# Mutating a nanobody against a bacterial ribonuclease P protein

The surface this nanobody covers on the protein component of a bacterial ribonuclease P spans several strands, the helices beside them and their connecting loops. It mixes aromatic and aliphatic side chains with charged and polar ones.

Target sequence: METDGLERFPKEERISKWKEIERVLREGESLRGSFFTLFIRRAERRRFGILTKKIKGGVKRNKLRRRLREIYRKEKKWMEDGIEIVVVVGKEALEKTYWELREEFLGLLKKGGYWKGPS

Starting nanobody: EVQLVESGGGLVQPGGSLRLSCTTSTSIFDFDVMGWYRQAPGKQRELVASIIVFDFALYADSMKGRFTISRDNARNTVFLEMNNLTTEDTAVYYCNANNSVREYDREDYWGQGTQVTVSS

Modelled complex:
Amino acid sequence: METDGLERFPKEERISKWKEIERVLREGESLRGSFFTLFIRRAERRRFGILTKKIKGGVKRNKLRRRLREIYRKEKKWMEDGIEIVVVVGKEALEKTYWELREEFLGLLKKGGYWKGPS
Amino acid sequence: EVQLVESGGGLVQPGGSLRLSCTTSTSIFDFDVMGWYRQAPGKQRELVASIIVFDFALYADSMKGRFTISRDNARNTVFLEMNNLTTEDTAVYYCNANNSVREYDREDYWGQGTQVTVSS
Repeated sequence: METDGLERFPKEERISKWKEIERVLREGESLRGSFFTLFIRRAERRRFGILTKKIKGGVKRNKLRRRLREIYRKEKKWMEDGIEIVVVVGKEALEKTYWELREEFLGLLKKGGYWKGPS
Repeated sequence: EVQLVESGGGLVQPGGSLRLSCTTSTSIFDFDVMGWYRQAPGKQRELVASIIVFDFALYADSMKGRFTISRDNARNTVFLEMNNLTTEDTAVYYCNANNSVREYDREDYWGQGTQVTVSS
């Protein structure tokens, strides 16, 4: 159980290789939201990846990715152990606040039964 | 019953192009992931390209830049545009679709395949 207020996102928890992403997309349960979809696969270890399209400038894309990683880092202690998550991000997410991103992310986890934290 | 029907295969010279189509018998939105796989004689079936929610496309590294996957939601059709073909691209190409309702309820659907032959 992870209970500290500072959470890490080590390289071992990152999904970036094409084959690993494809496996989660093909084998995982999809949880469709308004501006992103989670694909979640049960696995031996916890991992997290984000799919975003390239956009001009890239500042909004990079900020979005940082915010999603921050949400994951802070909330993973409340998630089911042994899941791999790929977040597929729609264009509307680029304009959302941190709170809106967090609300949809946690809401989808709860809807899918992958949340074991407070109600 | 879900059916996937491929078309567009055939014989083409090296450097040539083909466009494969895959039409579903149900709404394309019934599926979370659609894509194309291929199998050459004596080899295992391998992923070529996938298309998912928000029209996000994924490609096997060896296909990047030469192949394009797309879909026409109104026609329930997924396309694979293949350019700069070589003899190494000779294979049977299969359309695949799946849904992800739940892990044990997952169903994969496959077409019967369409032959692509790249030969001088």

All structures and binding effects described here are computed predictions, not experimental results. Residues are numbered sequentially along each chain, without an antibody numbering scheme. Every mutation is in the nanobody, and each mutant is compared with the baseline, the best design up to that point.

1. F31→L, in CDR1, is expected to reduce affinity. The position stays hydrophobic but gives up its aromatic ring. Neither the starting nanobody nor the mutant can be placed reliably on the target, so contacts offer no explanation.

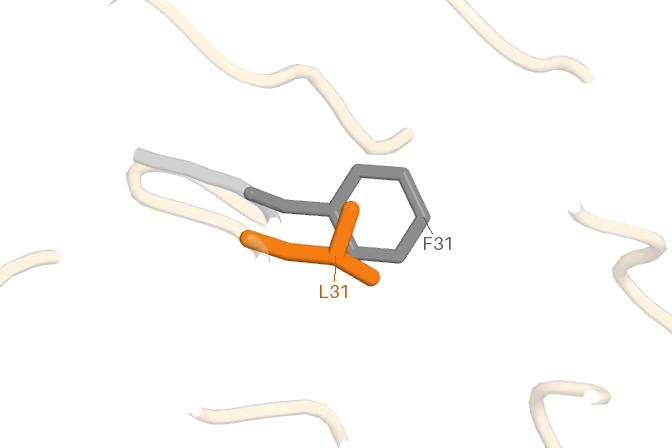
F31→L, with the old side chain in gray and the new one in orange; target residues are blue in close-ups, though none is near enough to appear here. In every panel, a dashed line is a polar contact in that particular model; some don't hold up in repeat predictions, and the text doesn't count them.

2. S100→T, in CDR3, leaves predicted affinity about the same. Threonine adds a methyl group and rests against target E29 and S30, whereas the serine version has no dependable placement. These contacts bring no clear advantage, and serine stays.

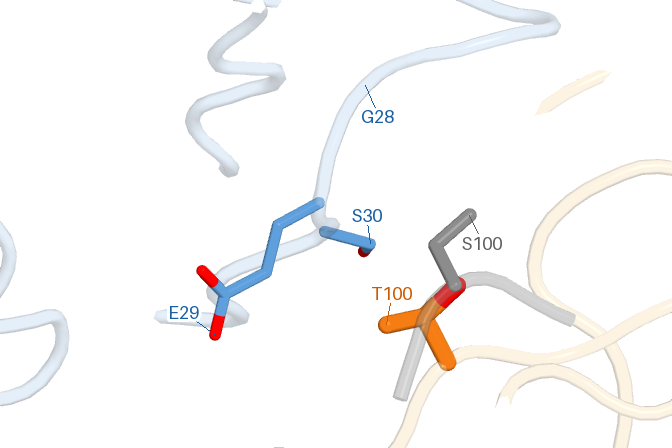
S100→T beside target G28, E29 and S30.

3. For L58→Q, in CDR2, the predicted effect is negative. A polar amide replaces a hydrophobic side chain, but with the binding geometry uncertain before and after, the loss cannot be traced to a contact.

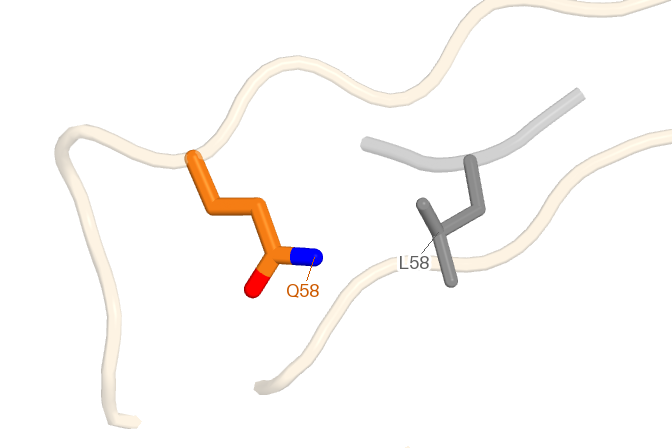
L58→Q, with the old binder overlaid on the new pose and no target residue in range.

4. The CDR1 mutant D32→S is expected to be a weaker binder. Serine is shorter and uncharged. The lost charge may matter, although neither version settles clearly enough on the target to show a partner.

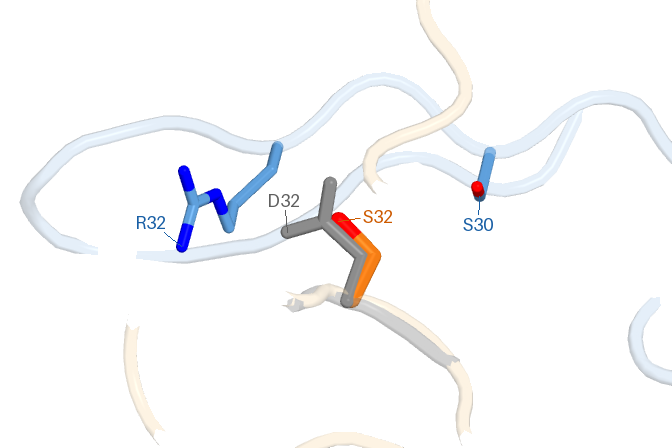
D32→S near target S30 and R32, with the old binder overlaid on the new pose.

5. R106→K, in CDR3, is expected to enhance affinity. The previously unsettled nanobody now takes up a defined position, with K106 grazing target R26 and G28. Lysine keeps the positive charge in a smaller end group that may fit more easily here, though such light contacts explain little. This mutant becomes the baseline.

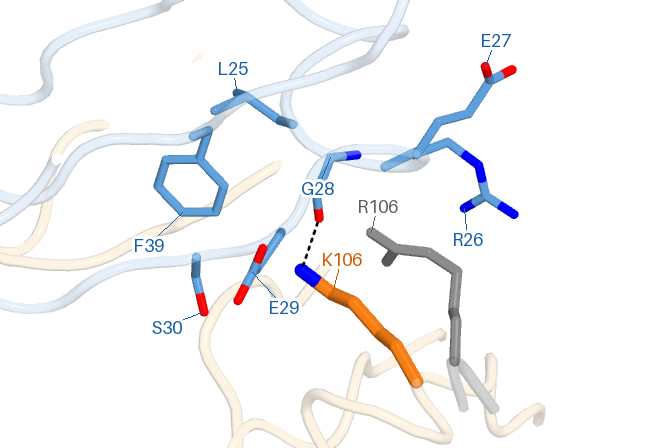
R106→K with target L25 through S30 and F39.

6. For D55→S, in CDR2, the predicted effect is strongly negative. D55 makes only glancing contact with target K53, yet the serine mutant has no reliable placement. Opposite charges attract without close packing, so the aspartate may contribute more than its slight contact suggests.

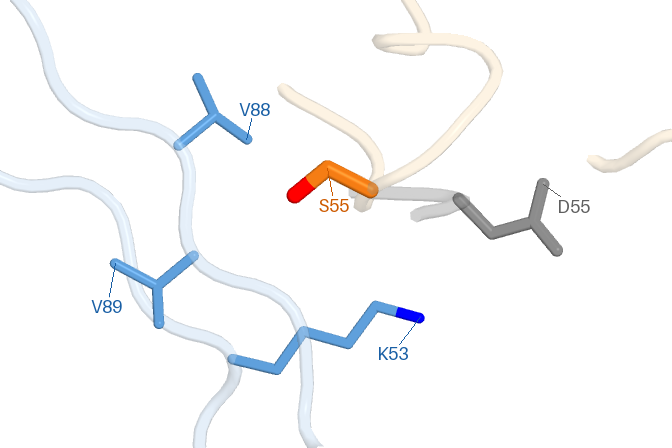
D55→S overlaid on the baseline pose, near target K53, V88 and V89.

7. F31→L, now in the K106 background, is expected to give a much weaker binder. F31 only brushes target R32, and with leucine the binding geometry becomes uncertain. The ring may help shape CDR1, since its target contact alone does not account for so large a loss.

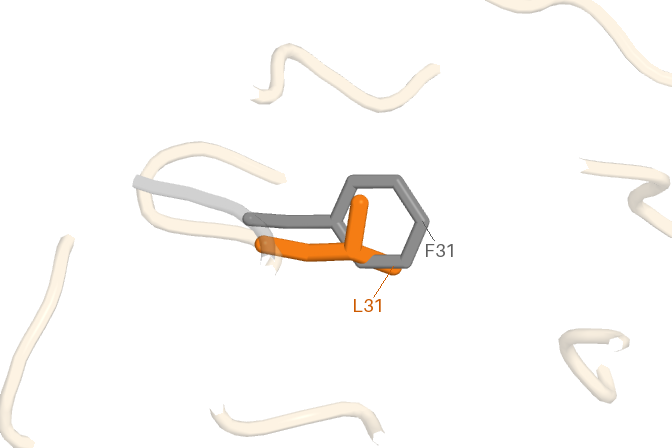
F31→L overlaid on the baseline pose, with no target residue close enough to show.

8. V33→A, in CDR1, is expected to reduce affinity sharply. Valine lies against the ring of target F39, while the alanine mutant cannot be positioned with confidence. A lone methyl group is probably too short to fill this hydrophobic space.

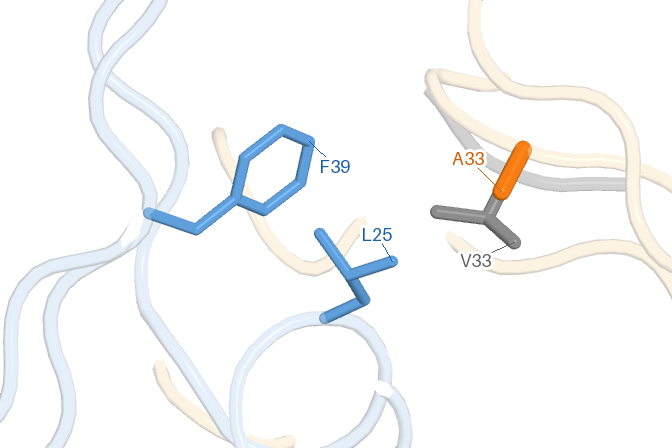
V33→A overlaid on the baseline pose, beside target L25 and F39.

9. L58→K has a large negative predicted effect. In this baseline, the CDR2 leucine meets target L51, and with lysine no clear binding arrangement remains. A likely cause is the cost of bringing a charged group against a nonpolar partner, which also fits the loss with polar glutamine.

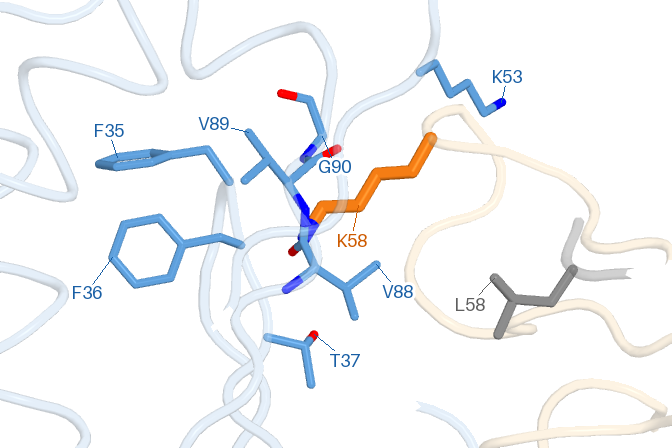
L58→K overlaid on the baseline pose, with target F35 through T37, K53 and V88 through G90.

10. D32→S, repeated with K106 present, is expected to reduce affinity greatly. Here D32 forms a salt bridge with target R32, hydrogen-bonds to target S30 and sits against both that serine and target F39. The mutant's placement is unresolved. Serine can hydrogen-bond but cannot form a salt bridge, which suggests that the carboxylate anchors CDR1.

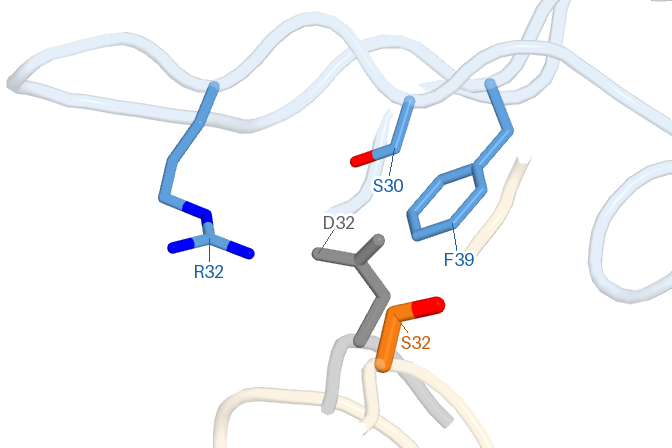
D32→S with target S30, R32 and F39.

11. The CDR2 mutant F54→E is expected to be a far weaker binder. F54 nestles among target F35, F36, V88, V89 and G90, with a backbone hydrogen bond to target K53. The glutamate version finds no convincing position, plausibly because this largely nonpolar patch cannot repay the cost of stripping water from a carboxylate.

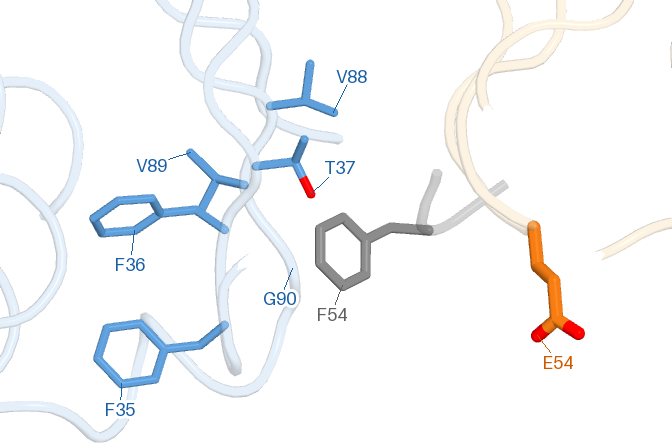
F54→E overlaid on the baseline pose, among target F35 through T37 and V88 through G90.

12. For F54→H, the predicted effect is negative. Histidine offers a ring to the patch that phenylalanine covers, but the modelled complex again becomes uncertain. The loss is milder than with glutamate, suggesting that ring shape has some value while histidine's smaller size and greater polarity remain drawbacks.

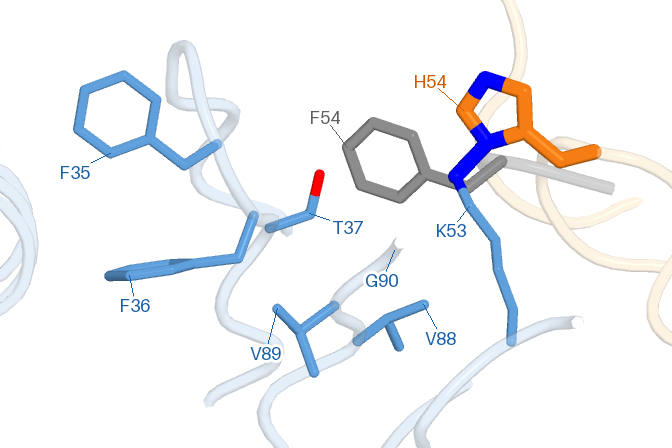
F54→H with target F35 through T37, K53 and V88 through G90.

13. F56→V, in CDR2, is expected to enhance affinity greatly. Phenylalanine contacts target L51, T52 and K53, whereas valine keeps L51 and T52 and trades K53 for V88. Elsewhere, nanobody I52 gains contact with target F39, and nanobody L58 with target I21 and E22. Backbone hydrogen bonds are lost from nanobody F54 to target K53 and from nanobody Y59 to target W18. The compact valine seems to let CDR2 reseat, with the new packing outweighing those bonds. The baseline now carries K106 and V56.

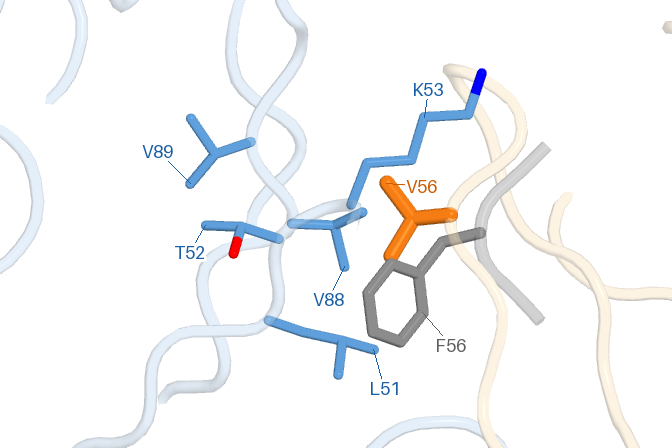
F56→V among target L51, T52, K53, V88 and V89.

14. E103→R, in CDR3, is expected to give a much weaker binder. Glutamate has no lasting target contact, and arginine only skims target G112 and G113. Meanwhile nanobody V56 loses contact with target T52, and nanobody D61 with target W18. The charge reversal may alter CDR3 or tilt the nanobody, disturbing distant parts of the interface.

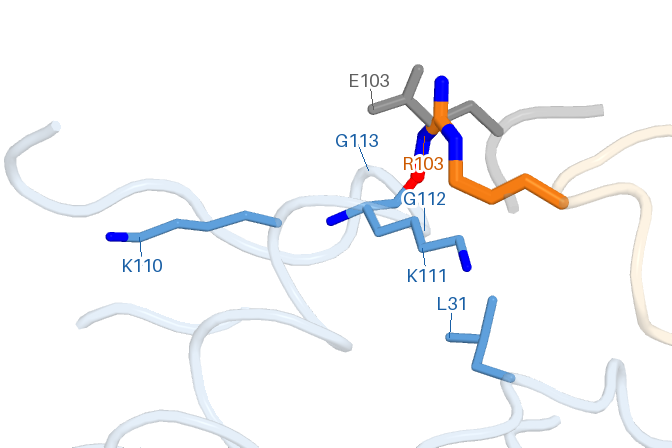
E103→R near target L31 and K110 through G113, with the old binder overlaid on the new pose.

15. The predicted effect of V101→S, also in CDR3, is strongly negative. Valine has no persistent partner on the target, yet serine leaves the nanobody without a dependable placement. Interface contacts do not explain this; the branched side chain may support the loop's own shape.

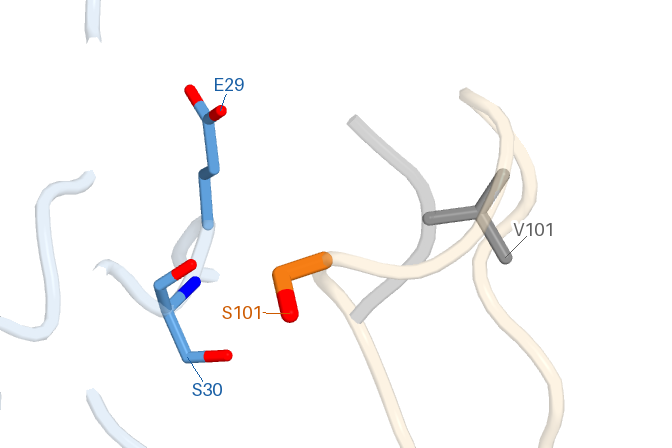
V101→S overlaid on the baseline pose, near target E29 and S30.

16. F54→E, this time alongside V56, is expected to reduce affinity severely. In the baseline, F54 still covers target F35, F36 and V88 through G90, and glutamate again leaves the geometry in doubt. Because the backbone bond to target K53 is already absent, the result points to the ring's packing as the important feature.

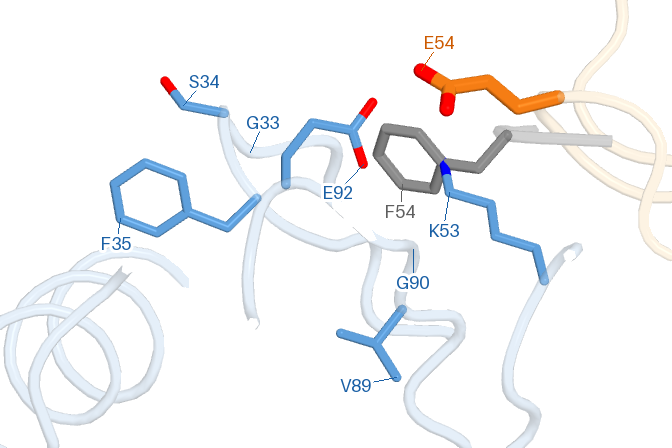
F54→E with target G33 through F35, K53, V89, G90 and E92.

17. The CDR2 mutant V53→L is expected to be a far weaker binder. Valine fits against target T37 and V88, while the leucine version has no well-defined position. Both are hydrophobic, so shape is the likely issue: leucine is longer, branches farther from the backbone and may crowd the site.

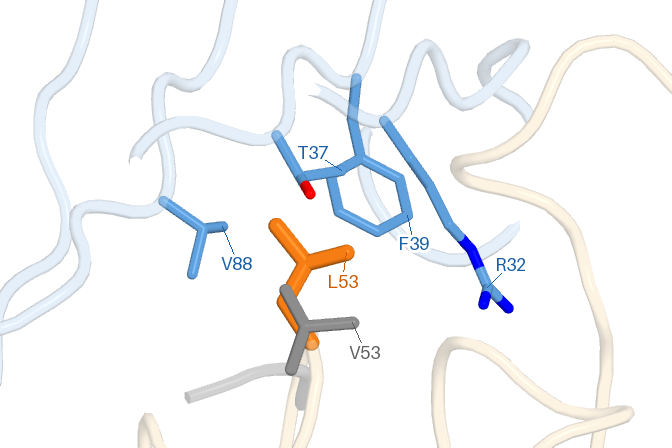
V53→L overlaid on the baseline pose, with target R32, T37, F39 and V88.

18. For V33→L, the predicted effect is roughly neutral. The side chain switches its contact from target F39 to target L25. Nanobody K106 gains a hydrogen bond to the backbone of target E27, while nanobody D32 loses its packing against target S30. These changes appear to cancel, suggesting that this position tolerates extra bulk better than trimming to alanine. Valine is retained.

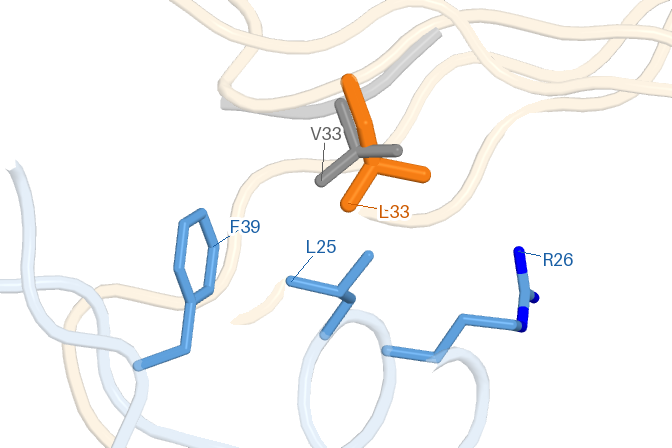
V33→L beside target L25, R26 and F39.

19. A57→S, in CDR2, is expected to leave affinity essentially unchanged. Both residues make only marginal contact with target L51, so the added hydroxyl probably has little to gain or disturb. The baseline keeps alanine.

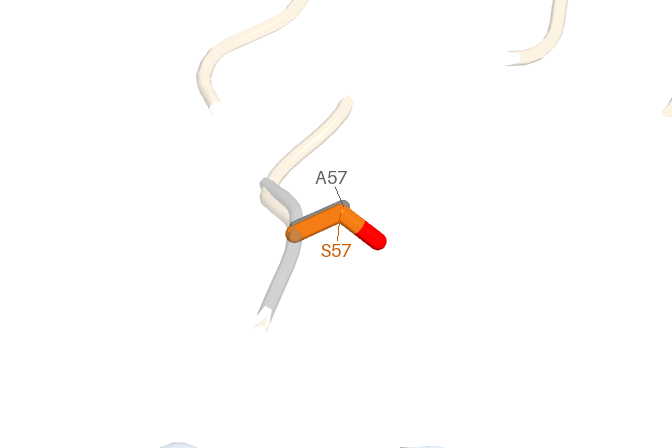
A57→S, with no target residue near enough to be drawn.

The best design overall carries R106→K and F56→V. It is expected to be a much stronger binder than the starting nanobody, and its interface is modelled with confidence.

Final nanobody: EVQLVESGGGLVQPGGSLRLSCTTSTSIFDFDVMGWYRQAPGKQRELVASIIVFDVALYADSMKGRFTISRDNARNTVFLEMNNLTTEDTAVYYCNANNSVREYDKEDYWGQGTQVTVSS

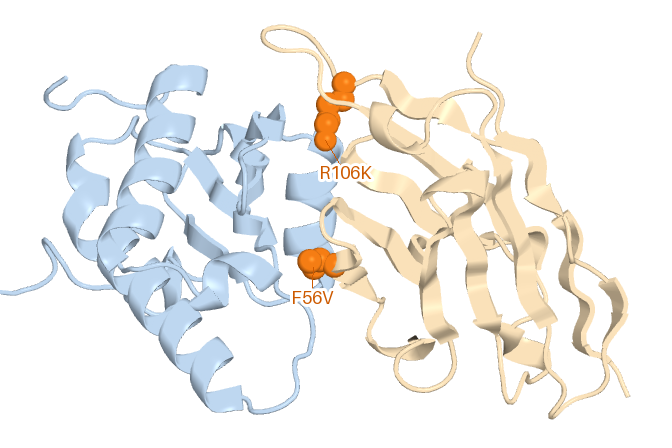
The final complex, with the target in pale blue, the nanobody in pale orange and the side chains changed by F56→V and R106→K as orange spheres.

Against this target, the predictions favor a hydrophobic CDR2 with closely matched side-chain sizes. That means phenylalanine at nanobody position 54 for the patch around target F35, F36 and V88, valine at 53 against target T37 and V88, and valine at 56 against target L51, T52 and V88. Nanobody I52 and V33 cover target F39, with leucine also tolerated at 33. Nanobody L58 joins framework L47, A60 and D61 around target W18.

Around that core, the favored design pairs polar groups. Nanobody D32 supplies a carboxylate for target R32, which also takes backbone hydrogen bonds from nanobody F29 and F31. Lysine is preferred to arginine at 106, where it lies along target E27 and bonds to the backbone of target G28. Target R26 forms a salt bridge with nanobody D108 and hydrogen bonds with nanobody Y37 and N96, though no mutant tests these.

The predictions argue against polar or charged replacements at nanobody positions 54 and 58, extra bulk at 53 or 56, a smaller side chain at 33, and removal of the negative charge at 32 or 55. They also favor keeping nanobody F31, V101 and E103, whose tested replacements are costly even though their side chains make little or no contact with the target.